# Side-chain swaps in a minibinder against a nuclear transport factor 2 family protein

The starting design was a helical minibinder of 83 residues that laid two helices across the strands of its target, a nuclear transport factor 2 family protein.

Target sequence: MSQSNVDLLKAFSQALNDHDIDKVMSMMTDDCVFHAIAGPDLMGKTFTGQDEVRQALEGAWKNAPDAQWVDGEHYAVEDHGFSETTYKGTTTDGARSEARMIDAFTFRDGKIAVKNAFRKNRPAIS

Starting binder sequence: MSEENVTEEEIEEAERELRQALKELLTEFPAEELSEVAKDVFWEMIEAMYGEPEDPAVELRNLRKAKKYIKKVIEKLREKRKQ

Co-folded model of the target and the binder:
Amino acid sequence: MSQSNVDLLKAFSQALNDHDIDKVMSMMTDDCVFHAIAGPDLMGKTFTGQDEVRQALEGAWKNAPDAQWVDGEHYAVEDHGFSETTYKGTTTDGARSEARMIDAFTFRDGKIAVKNAFRKNRPAIS
Amino acid sequence: MSEENVTEEEIEEAERELRQALKELLTEFPAEELSEVAKDVFWEMIEAMYGEPEDPAVELRNLRKAKKYIKKVIEKLREKRKQ
């Protein structure tokens, strides 16, 4: 169980790096939740359901077309896990970012039910 | 503010030590022994490393506290194996 969820996180991370939205969304539940790194609420902006989460992730890639999450470490125990990665991305206006980040996950039925993202608060490096 | 007493290198070392404690826990014990503690352990680590404290001294204390928490969990699980 835990190893299969670690394997799921590895595949999810690869799909994020491939910018393959269909593959990413296939690994998330119908009622999935994504908490972005920023937004008006305590946990940032929240997107709920396949359509909202798809649009949020596509938007992130549009805003940083070279976005990558590299040097990932993935852990899971039963229905809880996390991935810690180095985010690298350049926004369309040329601002470069590089920071460690972590995603906390909840799993259900072999898919991701919640992705809760946290990123180190760093100034742009460009 | 206690920023003058805490360096970036101290924060980075405390983060490495916290990650090492987590790896020790996850490597030493199988999932069935971790099931009741894993959620709390993950949250403690995430909050300490990504909680965005305003003061580097608070950040360092939180990292060290999280490491101590994980070390106590390891000790408790080891004691269970002896009993």
């Amino acid at each position: 169980m835990s190893q299969s969820n670690v394997d799921l996180l590895k595949a999810f991370s690869q799909a994020l790096n491939d910018h393959d939205i269909d593959k990413v969304m296939s690994m998330m539940t119908d009622d999935c939740v994504f908490h972005a790194i920023a937004g008006p609420d305590l946990m940032g902006k929240t997107f709920t359901g396949q359509d909202e989460v798809r649009q949020a992730l596509e938007g992130a890639w549009k805003n940083a077309p070279d976005a990558q999450w590299v040097d990932g470490e993935h852990y899971a125990v039963e229905d809880h896990g996390f991935s810690e990665t180095t985010y690298k991305g350049t926004t369309t206006d040329g601002a470069r970012s590089e920071a460690r980040m972590i995603d906390a996950f909840t799993f259900r039925d072999g898919k991701i039910a919640v992705k809760n993202a946290f990123r180190k608060n760093r100034p742009a490096i460009s | 503010m206690s920023e003058e007493n805490v360096t970036e290198e101290e924060i980075e070392e405390a983060e490495r030590e916290l990650r090492q404690a987590l790896k020790e826990l996850l490597t030493e014990f199988p999932a069935e022994e971790l099931s009741e503690v894993a959620k709390d352990v993950f949250w403690e680590m995430i909050e300490a490393m990504y909680g965005e404290p305003e003061d580097p001294a608070v950040e360092l204390r939180n990292l060290r506290k999280a490491k101590k928490y994980i070390k106590k969990v390891i000790e408790k699980l080891r004691e269970k194996r002896k009993q």

Binder helix 2 supplied most of the interface, covering target Val77, Phe82, Ile102 and Phe118, while its Tyr50 hydrogen-bonded to target Glu84. On helix 1, Glu15, Arg19 and Lys23 formed salt bridges with target Lys120, Glu84 and Glu73, respectively.

All structures and binding outcomes here were predicted by computer, not measured. Each step altered the baseline, the best binder up to that point.

## 1. Ser35 to Glu and Ile46 to Ala

Swapping Ser35 to Glu and Ile46 to Ala was predicted to be severely damaging. Binder Ser35 had rested against target Glu78, and Ile46 against target Ile102 and Phe118. The variant could not be placed reliably. Charge repulsion and lost hydrophobic packing were both plausible causes.

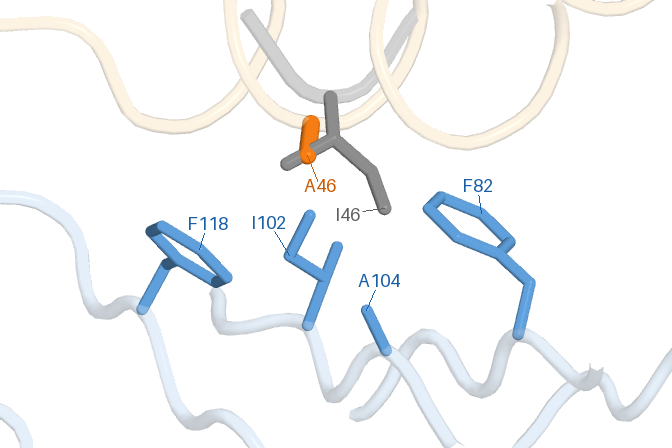
Binder Ile46 to Ala, with the old side chain gray, the new one orange, and target Phe82, Ile102, Ala104 and Phe118 blue. The close-ups each come from a single predicted structure, whose polar contacts are dashed; the text follows the consensus of the predictions, so the two can differ.

## 2. Ser35 to Tyr and Ile46 to Thr

With Ser35 to Tyr and Ile46 to Thr, the modelled interaction became much weaker. Again no dependable complex emerged. Small, polar threonine may have suited target Ile102 and Phe118 poorly, or tyrosine may have crowded target Glu78.

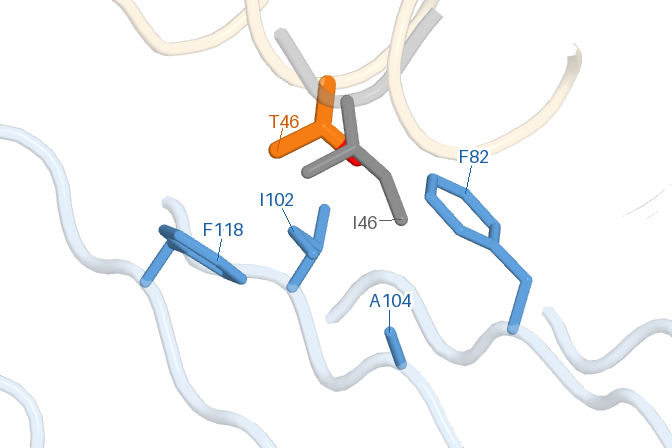
Binder Ile46 to Thr, beside target Phe82, Ile102, Ala104 and Phe118.

## 3. Tyr50 to Phe

Tyr50 to Phe was expected to hurt greatly. The tyrosine had packed among target Arg100, Met101, Ile102, Phe118 and Lys120 and hydrogen-bonded to target Glu84. Removing only its hydroxyl left the binder's placement uncertain, suggesting that this bond was an anchor.

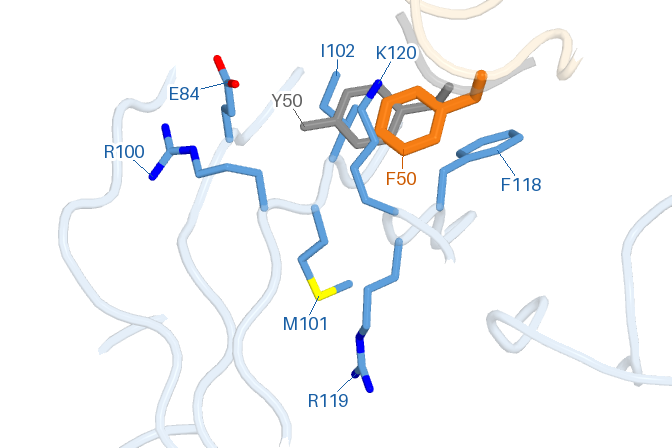
Binder Tyr50 to Phe, among target residues including Glu84, Ile102 and Phe118.

## 4. Met45 to Tyr

Met45 to Tyr was predicted to be helpful and entered the baseline. The ring kept methionine's contacts with target Phe82 and Ile102 and added packing and a hydrogen bond to target Glu84. Tyrosine probably suited this spot because a hydrophobic patch there bordered a carboxylate.

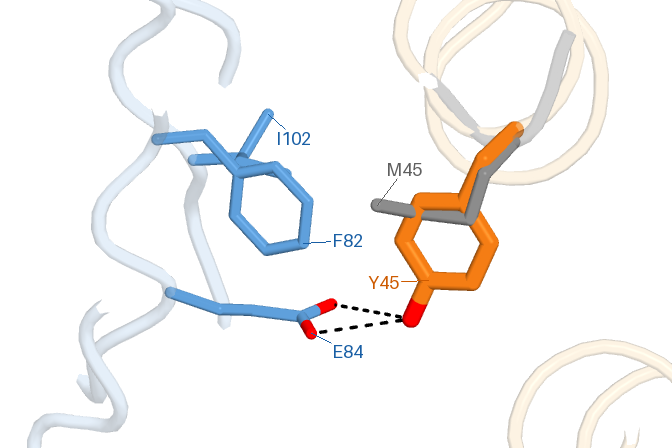
Binder Met45 to Tyr, with target Phe82, Glu84 and Ile102.

## 5. Ala31 to Ile and Tyr50 to Phe

Combining Ala31 to Ile with Tyr50 to Phe weakened the modelled interaction. Binder residue 31 traded contact with target Met1 for Ser2 and Val77. Binder Phe50 kept most of tyrosine's neighbours but lost target Glu84. The setback was milder than in step 3, perhaps because binder Tyr45 now also bonded to that carboxylate, although the second swap clouded the comparison.

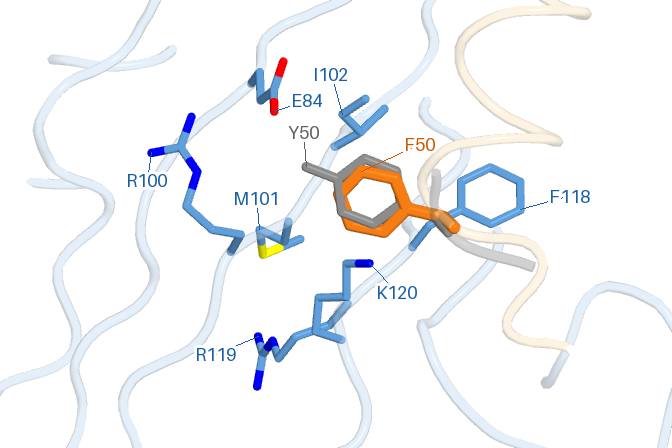
Binder Tyr50 to Phe, near target residues including Glu84, Arg100 and Lys120.

## 6. Lys39 to Ser and Ile46 to Leu

Lys39 to Ser together with Ile46 to Leu was predicted to be harmful. Serine only grazed target His80, where lysine had packed, while leucine still met target Ile102 and Phe118. Either the shorter reach at 39 or the altered branching at 46 could have loosened the fit.

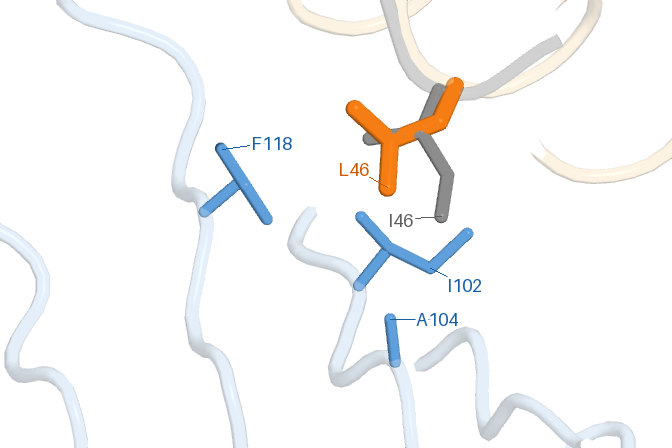
Binder Ile46 to Leu, with target Ile102, Ala104 and Phe118.

## 7. Ala38 to Leu

Ala38 to Leu was expected to hurt. Both side chains touched target Val77, but binder Ser35 lost target Glu78 and binder Phe42 lost target His80, while binder Glu52 gained target Asn121. The extra bulk seemed to have shifted the helix out of its close fit.

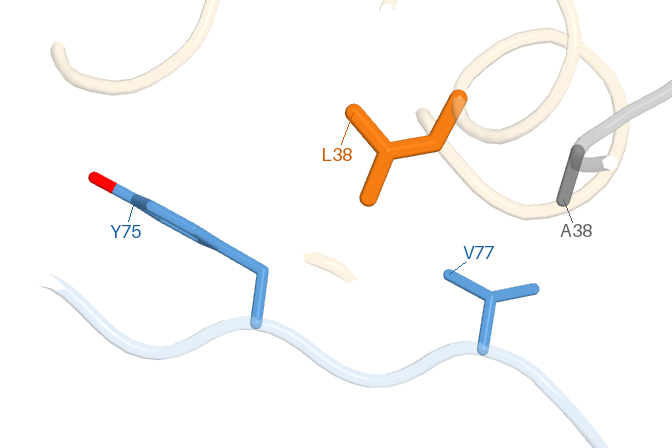
Binder Ala38 to Leu, beside target Tyr75 and Val77.

## 8. Glu15 to Lys and Tyr45 to Trp

After Glu15 to Lys and Tyr45 to Trp, the modelled interaction grew weaker. The salt bridge to target Lys120 gave way to neighbouring positive charges, and tryptophan kept target Phe82 and Ile102 but lost the Glu84 bond. Binder Ile46 and Tyr50 also left target Phe118, although new contacts formed with target Ala104 and Phe82. Either swap could have been responsible.

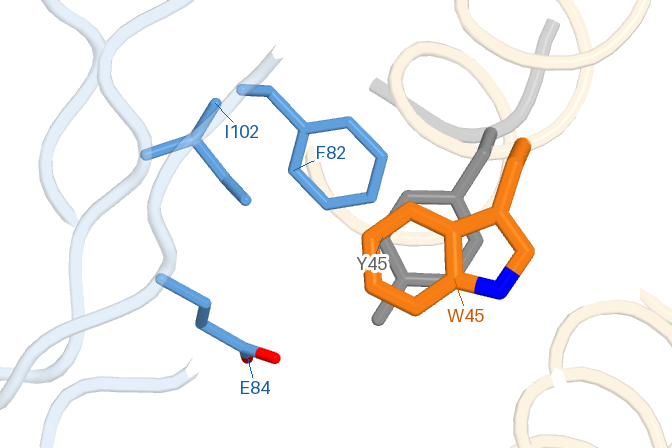
Binder Tyr45 to Trp, with target Phe82, Glu84 and Ile102.

## 9. Met49 to His

Met49 to His was predicted to be damaging. The backbone hydrogen bond to target Lys120 persisted, so the contacts did not explain the decline.

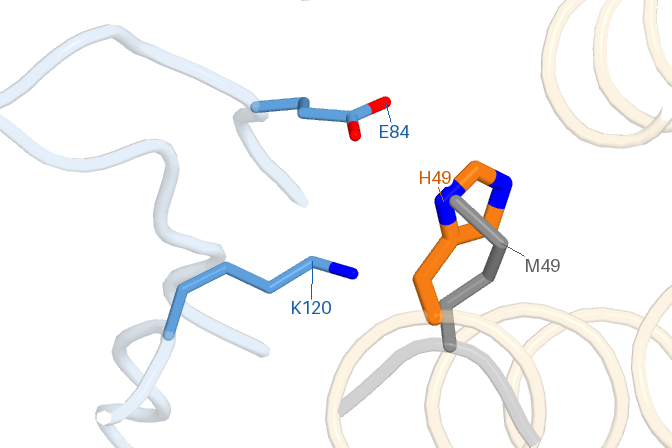
Binder Met49 to His, near target Glu84 and Lys120.

## 10. Ser35 to Ala

Ser35 to Ala was predicted to be harmless, but brought no clear gain and was not kept. Alanine sat against target Glu78 as serine had, implying that the hydroxyl contributed little.

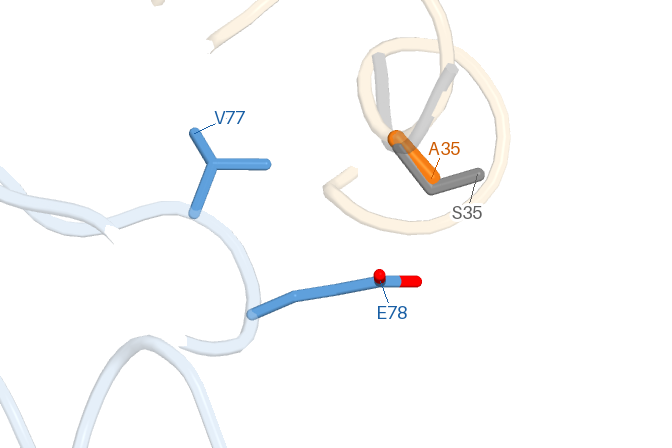
Binder Ser35 to Ala, beside target Val77 and Glu78.

## 11. Leu22 to Ile and Lys39 to Pro

Leu22 to Ile with Lys39 to Pro was predicted to be advantageous, and both joined the baseline. Binder residue 22 still met target Phe82, and residue 39 still met target His80. These unchanged partners offered no explanation, and neither swap could be credited alone. Proline usually strains a helix, which made the result unusual.

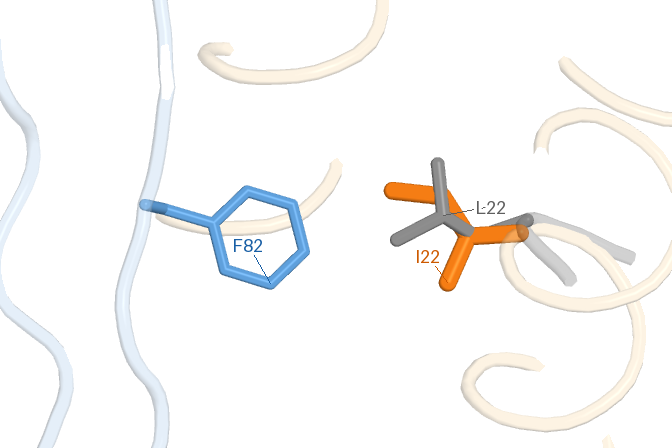
Binder Leu22 to Ile, with target Phe82.

## 12. Lys71 to Glu

Lys71 to Glu left the modelled interaction about the same and was not retained. This position lay on binder helix 3, where neither side chain made lasting contact with the target, probably explaining why the charge reversal mattered little.

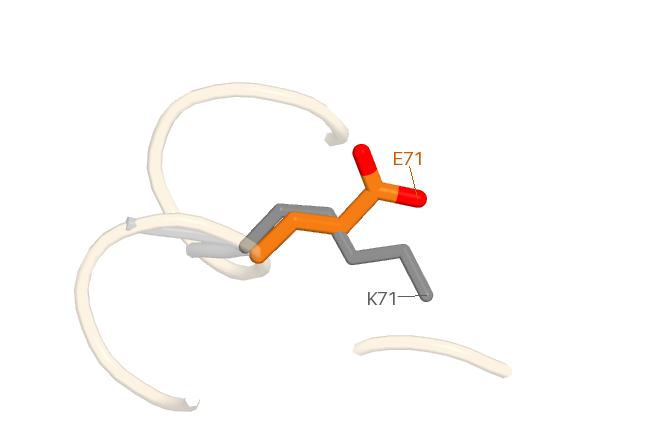
Binder Lys71 to Glu, with no target residue near enough to be drawn.

## 13. Ala31 to Glu and Ile46 to Met

Ala31 to Glu plus Ile46 to Met was expected to hurt. Alanine had only brushed target Ser2 and Val77, whereas glutamate packed against target Met1, Ser2, Val77 and Glu78 and hydrogen-bonded to the Glu78 backbone. Methionine kept target Ile102 and Phe118 and reached Ala104, but binder Trp43 lost target Phe118. Disturbed packing there may have outweighed the glutamate's new contacts.

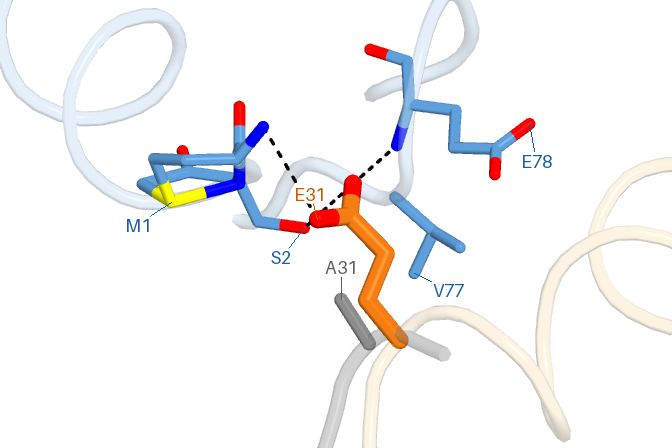
Binder Ala31 to Glu, with target Met1, Ser2, Val77 and Glu78.

## 14. Ala31 to Glu and Ser35 to Ala

With Ala31 to Glu and Ser35 to Ala, the modelled interaction became stronger, and both swaps were carried forward. Binder Glu31 packed against target Met1, Ser2 and Glu78 and again bonded to the Glu78 backbone, while binder Ala35 kept serine's contact. Since Ser35 to Ala had been neutral in step 10, glutamate was the likelier contributor. A carboxylate can accept a backbone hydrogen bond even from another acidic residue.

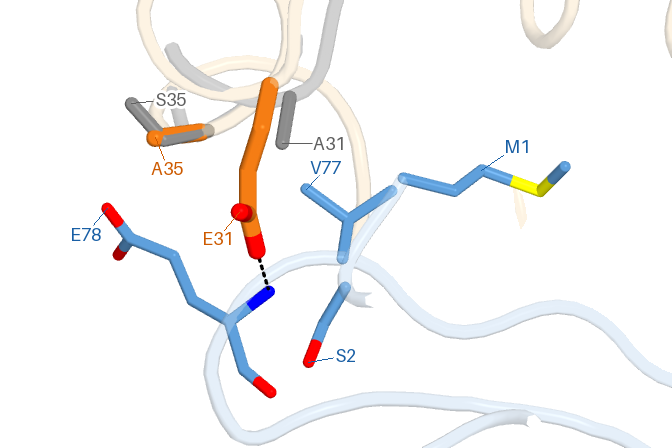
Binder Ala31 to Glu and Ser35 to Ala, with target Met1, Ser2, Val77 and Glu78.

## 15. Leu34 to Val and Trp43 to Arg

Leu34 to Val with Trp43 to Arg was predicted to be very harmful. Leucine had covered target Val77 and tryptophan target Phe118, but neither replacement held a steady contact. Binder Ala38 and Pro39 also parted from target Val77 and His80, while binder Glu31 and Phe42 picked up target Val77 and Ala76. Losing hydrophobic support at two places probably unsettled helix 2.

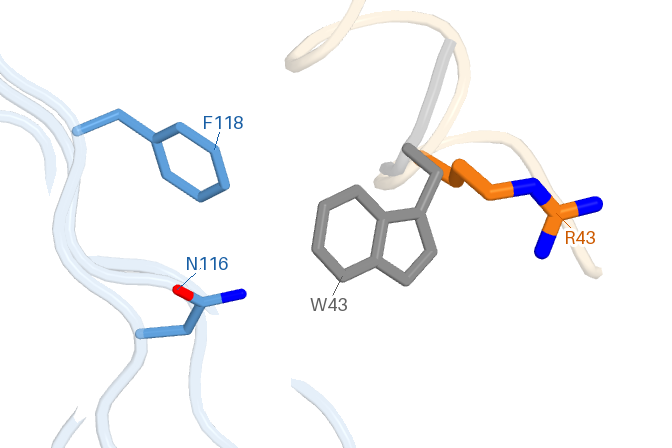
Binder Trp43 to Arg, near target Asn116 and Phe118.

## 16. Ala35 to Ser and Pro39 to Lys

Reverting Ala35 to Ser and Pro39 to Lys was predicted to be tolerated, with little net change, so the baseline stood. Contacts with target Glu78 and His80 persisted, and binder Glu52 gained packing against target Lys120 and a hydrogen bond to the target Asn121 backbone. Neither the alanine nor the proline appeared essential.

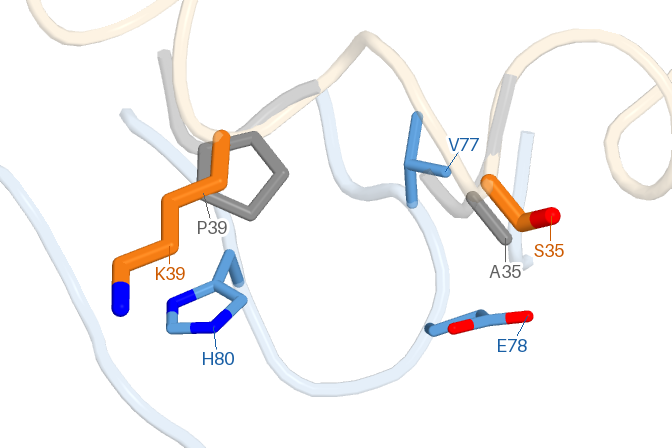
Binder Ala35 to Ser and Pro39 to Lys, with target Val77, Glu78 and His80.

## The final design and what the target favored

The best design came from step 14 and was predicted to bind far better than the start. It carried Leu22 to Ile, Ala31 to Glu, Ser35 to Ala, Lys39 to Pro and Met45 to Tyr.

Final binder sequence: MSEENVTEEEIEEAERELRQAIKELLTEFPEEELAEVAPDVFWEYIEAMYGEPEDPAVELRNLRKAKKYIKKVIEKLREKRKQ

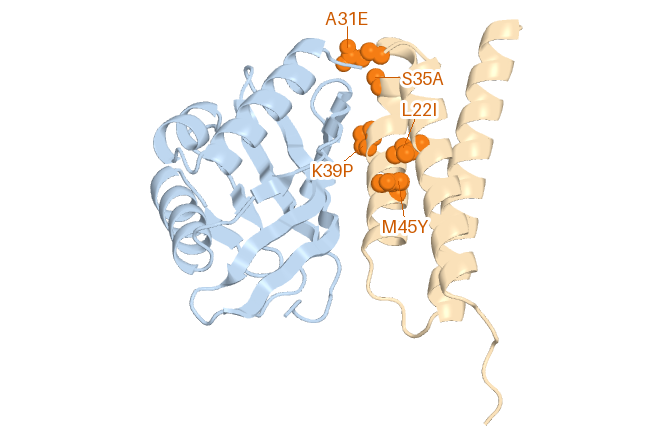
The final complex, with the target pale blue, the binder pale orange and side chains that differ from the start as orange spheres.

The predictions favored a hydrophobic binder face edged with hydrogen bonds. Tyrosines at binder positions 45 and 50 both packed against the sheet and bonded to target Glu84, and glutamate at 31 appeared useful against the target Glu78 backbone. Binder Ile22, Leu26, Leu34, Phe42, Trp43 and Ile46 covered the nonpolar surface, flanked by salt bridges from Glu15, Arg19 and Lys23, although none of these was tested alone. Serine or alanine suited binder position 35, and lysine or proline suited 39.

The predictions argued against removing the binder's Tyr50 hydroxyl, enlarging Ala38 to leucine or replacing Met49 with histidine. On the less certain evidence of paired swaps, they also favored keeping Ile46, Leu34 and Trp43, and avoiding a positive charge at binder position 15, opposite target Lys120.